The target is an M15 family metallopeptidase from Bacillaceae.

Target sequence: MTVSLQTLLDKSVKKMGLGINPVVKDSALEMIRRAFNEGIYVQISAGYRSMEEQATLYGQSRLYSFNGKDYSNLAKPKVTNAKPGQSFHNFGLAVDYFLVTEDGKTALWTVNTKWKRVAAIGKELGFKWGGDWSGFKDYPHLEMTGGLSYSQLQAGTKLLP

Starting minibinder: EDYLRKAGELGISQESLDRLIRENQKIIARLQKKYAGDSVDDQVELMKNLRALFGQIIERVIQNMGGKVSDFDSDKVNELAEAMLEDAKRQ

The two are predicted to dock like this:
């Protein structure tokens, strides 16, 4: 039984969260629609992430305090080098995607031709892809920043509108 | 194992890599237990956490050899991390 497009869209909206930029949201959903029409089944696993959520992630395998609270967590593995405000997820300008099997029951872990096709669709829609990074790649990562820096975003600078 | 062969091809110490994986076995087991459910969400969370852990392990092995990750072919380093992930998936 093939997973429905609406199921993929609904799950993805939930994962993007209310803090997601509306252009990013609409573009991610359109990417999912286009991929679906090519027989590629895509979901979003993450979108908006608060500064506090970022601090929690950054504190893993570190001694770290943020805004007067201790986020140190030496019991968990390091999962990010981004401090709060150093991830476009904190501004609702990034999503993470992944592929599922036709029945929607199994996540596909391999970065293959289909995974890369989804990234190409995302780029046509205006995303930049973490699989194009020079160091350790972030293959699920798509972002739409308009060239703004973290400092500009932290200061409240916005891309139109 | 396939990832040890890939490490050797990169000039990364196979013995150091294997040792650091064993040193992190409790964390790996905790992640596998935490995300043991059959849901796609659990599968994705396990994948993301293991991928991050294996990247950090590779970085530490390289640093222990006196190198930097930037000294290595980015595609090859990422292939090693993916092979480690595939091995962990089979367990």
């Amino acid at each position: 039984m093939t997973v429905s497009l609406q199921t993929l869209l609904d799950k993805s909206v939930k994962k993007m969260g209310l803090g997601i930029n509306p252009v990013v949201k609409d573009s991610a959903l359109e990417m999912i629609r286009r991929a679906f029409n090519e027989g590629i089944y895509v979901q979003i696993s993450a979108g908006y992430r608060s500064m506090e959520e970022q601090a929690t992630l950054y504190g893993q395998s570190r001694l770290y305090s943020f805004n007067g609270k201790d986020y140190s967590n030496l019991a968990k593995p390091k999962v990010t080098n981004a401090k709060p405000g150093q991830s476009f997820h904190n501004f609702g300008l990034a999503v993470d995607y992944f592929l599922v099997t036709e029945d929607g029951k199994t996540a596909l872990w391999t970065v293959n031709t289909k995974w890369k096709r989804v990234a190409a669709i995302g780029k046509e829609l205006g995303f930049k892809w973490g699989g194009d990074w020079s160091g350790f790649k972030d293959y699920p990562h798509l972002e739409m920043t308009g060239g703004l820096s973290y400092s500009q975003l932290q200061a409240g600078t916005k891309l139109l509108p | 194992e396939d990832y040890l062969r890939k490490a050797g091809e990169l000039g990364i110490s196979q013995e150091s890599l294997d040792r650091l994986i064993r040193e992190n076995q409790k964390i790996i087991a905790r992640l596998q237990k935490k995300y043991a459910g059959d849901s796609v969400d659990d599968q994705v969370e396990l994948m993301k956490n293991l991928r991050a852990l294996f990247g950090q392990i590779i970085e530490r092995v390289i640093q222990n050899m006196g190198g930097k990750v930037s000294d290595f072919d980015s595609d090859k380093v990422n292939e090693l991390a993916e092979a480690m992930l595939e091995d962990a998936k089979r367990q």

All structures and binding changes here were predicted by computation, and none was observed in an experiment.

The first candidate, V69→L + L85→T + K89→W, was predicted to leave the binder less able to bind. L69 still lay against the target's F136, but T85 gave up leucine's contact with the target's W109, and W89 only grazed the target's A107. Losing that hydrophobic contact may have hurt, though the mutations' effects could not be separated. The starting design remained the incumbent.

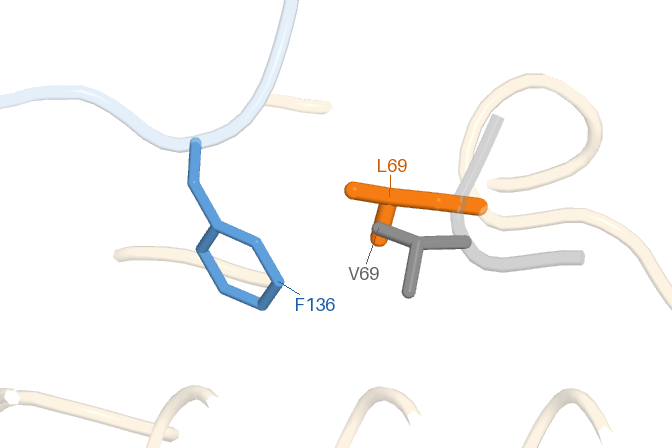
V69→L beside the target's F136, with the old side chain gray, the new one orange and target residues blue. Only one of the repeated predictions is pictured each time, with dashes for its possible hydrogen bonds; the description keeps to bonds found in a majority of the models.

The modeled complex suggested that V77→L loosened binding. Leucine touched the target's F136 just as valine had, but the binder's neighboring N78 lost its hydrogen bond to the backbone of the target's G135.

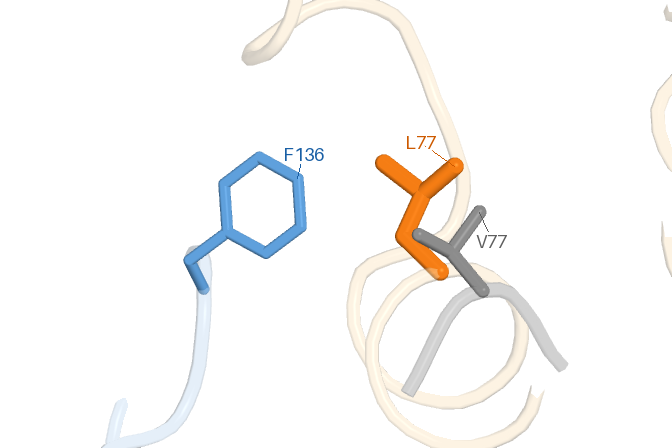
V77→L beside the target's F136.

The computed verdict on V77→Y was reduced binding. Tyrosine also reached the target's F136, but the binder's I58 lost hold of that ring, and its N78 lost hydrogen bonds to the target backbone at G135 and K137. Both larger residues at position 77 plausibly crowded the loop, and valine stayed.

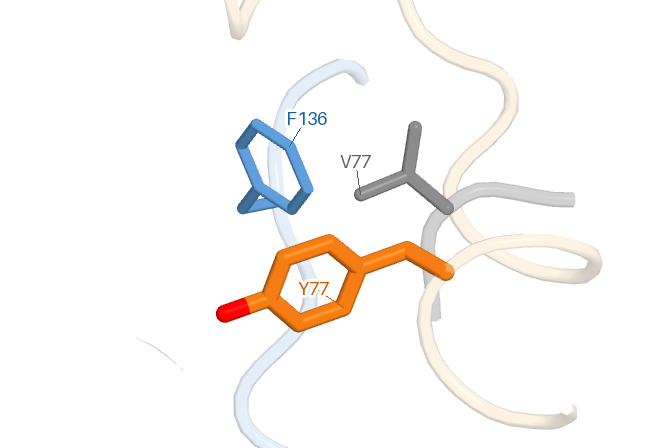
V77→Y beside the target's F136.

Grafting K48→E onto the incumbent loosened its predicted grip. Lysine had formed a salt bridge with the target's D96. Glutamate made a hydrogen bond to the target's S45 but put a negative charge beside D96, probably turning attraction into repulsion.

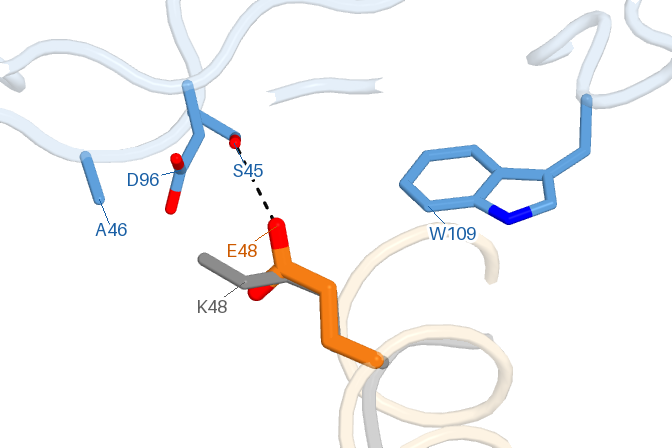
K48→E with the target's S45, D96 and W109.

Predicted binding with I27→M improved. Isoleucine, in the binder's second helix, had touched the target's P77, whereas the longer, more flexible methionine covered K76 as well. The binder's L31 and N49 also settled against P77, suggesting a closer fit around this loop. This candidate became the incumbent.

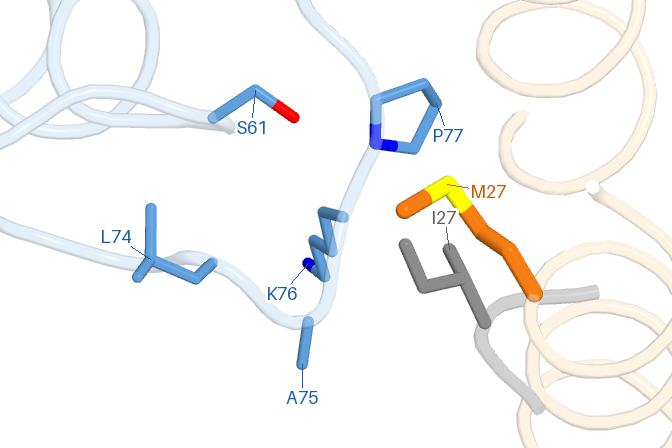
I27→M with the target's K76 and P77.

With L85→F, recognition of the target was expected to deteriorate sharply. Leucine, in the fourth helix, had rested on the target's W109, but phenylalanine found no lasting contact. The binder's V44 picked up W109 while its L46 lost it, and the salt bridge from its K48 to the target's D96 broke. As with threonine earlier, the replacement apparently could not reproduce leucine's fit.

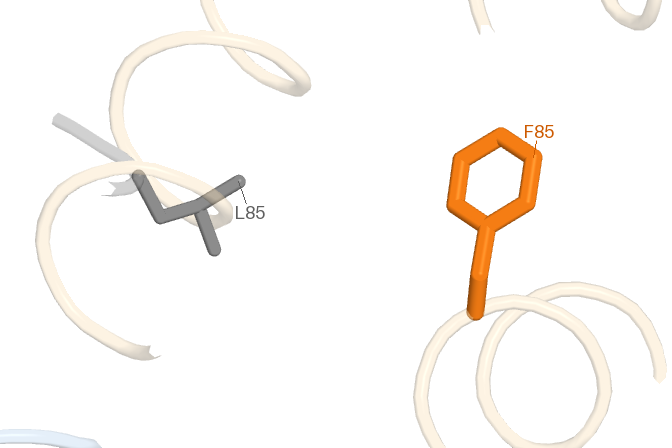
L85→F with the old binder laid onto the new pose, where no target residue is near enough to be drawn.

The V44→I variant was predicted to be far less able to bind. Isoleucine kept valine's contact with the target's F98 and added W109, but the binder's L46 and K89 both came away from that tryptophan. One extra carbon may have been enough to disturb the packing around it.

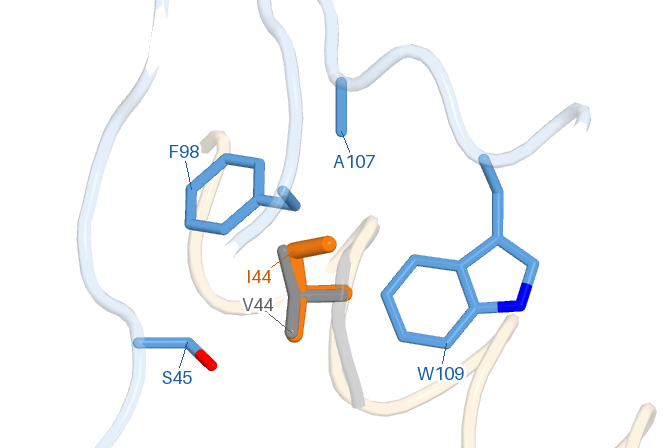
V44→I with the target's F98 and W109.

Modeling suggested that K48→E + R51→E + L53→F greatly loosened binding. The candidate could not be placed reliably on the target, so its contacts were unknown. In the incumbent, K48 had paired with the target's D96, R51 had hydrogen-bonded to the backbone of W109, and L53 had rested on P77. K48→E had already fared poorly alone, but each mutation's share here was unclear.

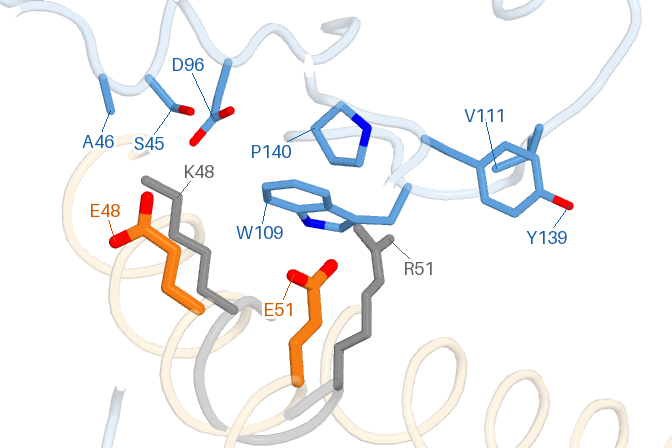
K48→E and R51→E with the target's D96, W109 and Y139.

The predicted verdict on S74→K was much reduced binding. The binder's small serine had hydrogen-bonded to the target's K137 and to the backbone of G135. No trustworthy complex emerged, but a long, positive side chain would plausibly fit badly against this loop and its lysine.

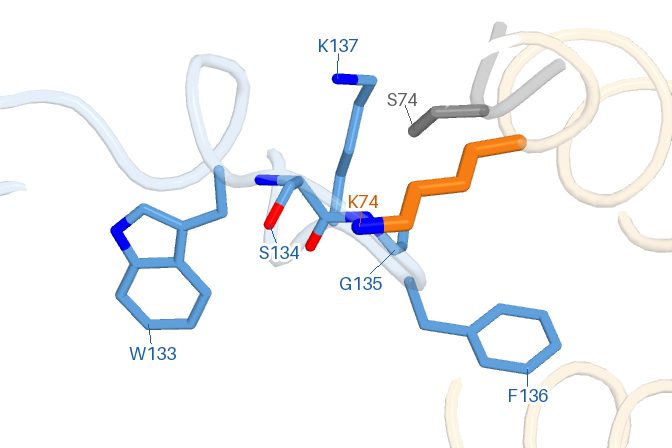
S74→K laid onto the incumbent's pose, near the target's G135, F136 and K137.

Putting Y35→D into the incumbent greatly weakened its computed grip, and the binding position again became uncertain. Tyrosine had hydrogen-bonded to the target's K76. Aspartate offered a complementary charge but was perhaps too short to reach it.

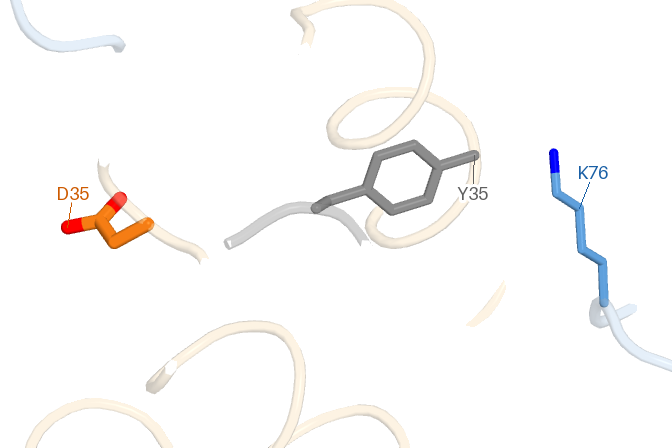
Y35→D laid onto the incumbent's pose, near the target's K76.

Predicted binding with N49→Q + A52→R + V69→L worsened greatly. Asparagine had hydrogen-bonded to the target's Q60 and touched P77, while glutamine merely brushed V79. R52 kept alanine's contact with V79 and added a hydrogen bond to its backbone, and L69 stayed on F136. Elsewhere, the binder's M27 lost the target's K76 and its E59 lost F136. The losses seemed to outweigh the new bond, though no single mutation could be blamed.

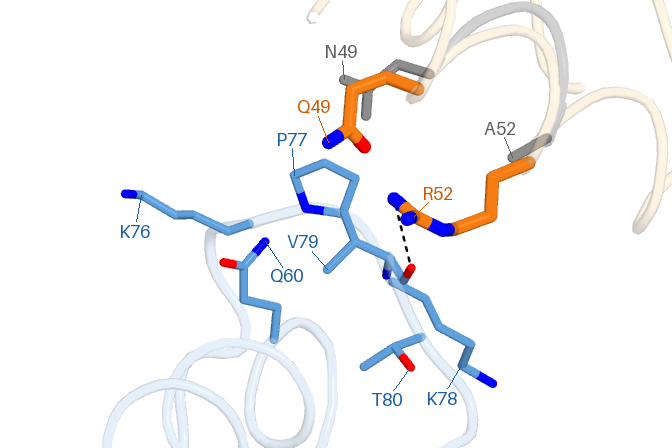
N49→Q and A52→R with the target's Q60, P77 and V79.

Under L31→M, recognition was expected to deteriorate severely. The binder's leucine had lain against the target's P77, and the methionine variant gave no dependable complex to explain the drop. The residue that helped at position 27 evidently did not suit this nearby site.

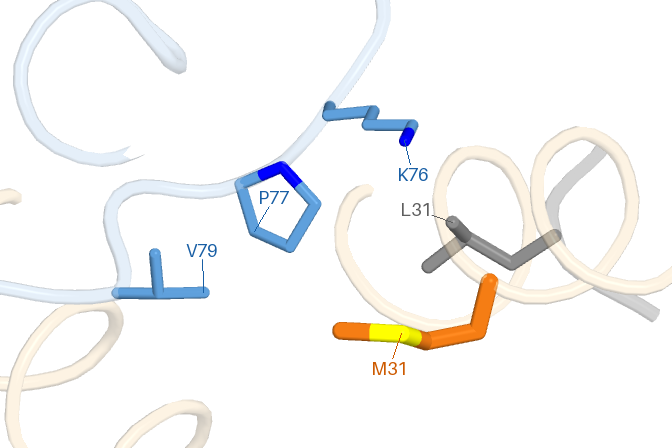
L31→M laid onto the incumbent's pose, near the target's K76, P77 and V79.

The G55→Q variant was predicted to be better able to bind. Glycine, in the binder's third helix, had scarcely reached the target's F136. Glutamine lay against the ring and hydrogen-bonded to the backbone of K137, probably filling vacant space while finding a partner for its polar tip. The mutation joined M27 in the new incumbent.

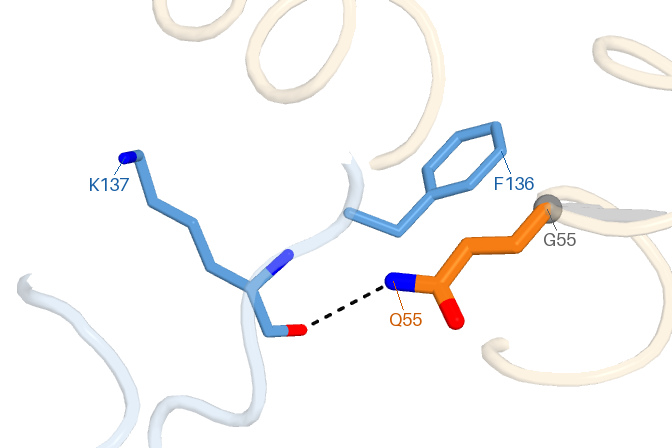
G55→Q with the target's F136 and K137.

In the modeled complex, R30→H + Y35→F + Q55→F loosened binding greatly. Each replacement removed hydrogen bonding to the target: R30's to the backbone of A75, Y35's to K76, and Q55's to the backbone of K137. F55 still touched F136, but hydrophobic contact apparently could not offset the combined loss.

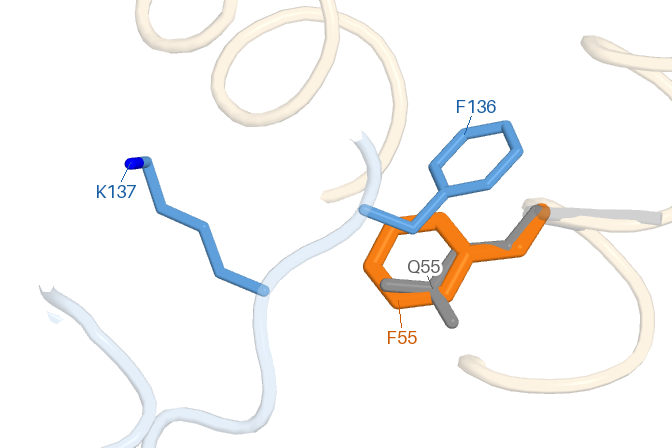
Q55→F with the target's F136 and K137.

The computed verdict on K34→E + V40→I + Q56→N was improved binding. K34 had faced the like charge of the target's K76, and glutamate formed a salt bridge there instead. I40 kept valine's contacts with the target's F98, K105 and T106 and added A107. N56, like glutamine, touched the target's K78 and hydrogen-bonded to its backbone. The charge reversal and extra packing were both plausible contributors, but neither was tested alone. All three mutations were kept.

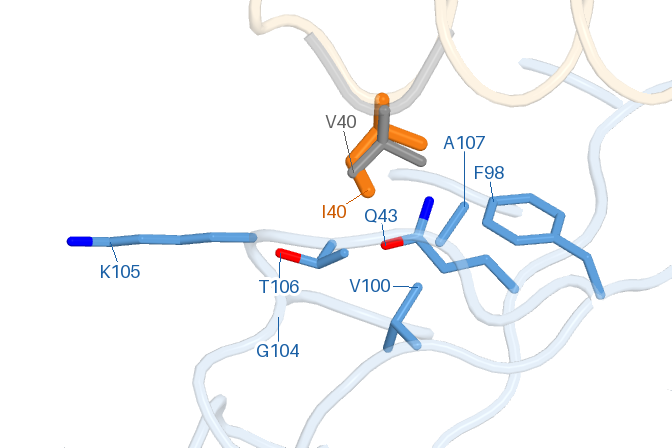
V40→I with the target's F98, K105, T106 and A107.

The best design overall, predicted to bind far better than the start and with a confidently modeled interface, was I27→M + K34→E + V40→I + G55→Q + Q56→N.

Final sequence: EDYLRKAGELGISQESLDRLIRENQKMIARLQKEYAGDSIDDQVELMKNLRALFQNIIERVIQNMGGKVSDFDSDKVNELAEAMLEDAKRQ

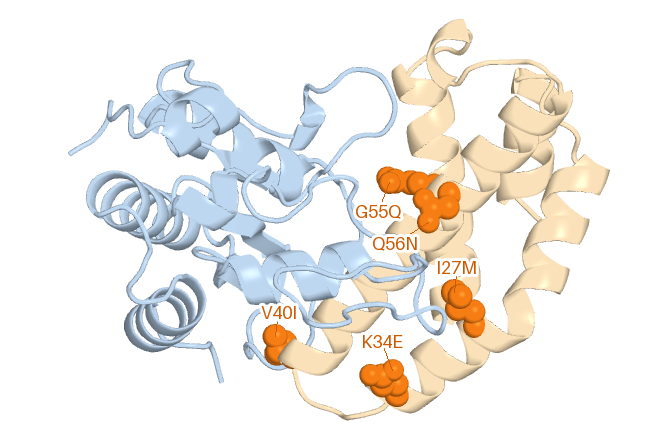
The final complex, with the target pale blue, the binder pale orange and the side chains that differ from the start as orange spheres.

The predictions favored a binder that fitted closely around the target's P77, its F98 and W109, and its F136. At P77, that meant hydrophobic M27, L31 and L53, with polar N49 alongside. The target's adjacent K76 suited an acidic E34 and the long hydrogen-bonding reach of Y35. The F98 and W109 patch took aliphatic side chains of particular sizes, namely I40, V44 and L85, with positive K48 facing the target's D96. Around F136, the models favored compact S74 and V77, with Q55 and N78 hydrogen-bonding to the target's backbone.

They disfavored extra bulk at binder positions 44, 74, 77 and 85, like charges facing each other, and replacements that gave up established hydrogen bonds. The predicted gains came from designs that added contacts while leaving the existing ones in place.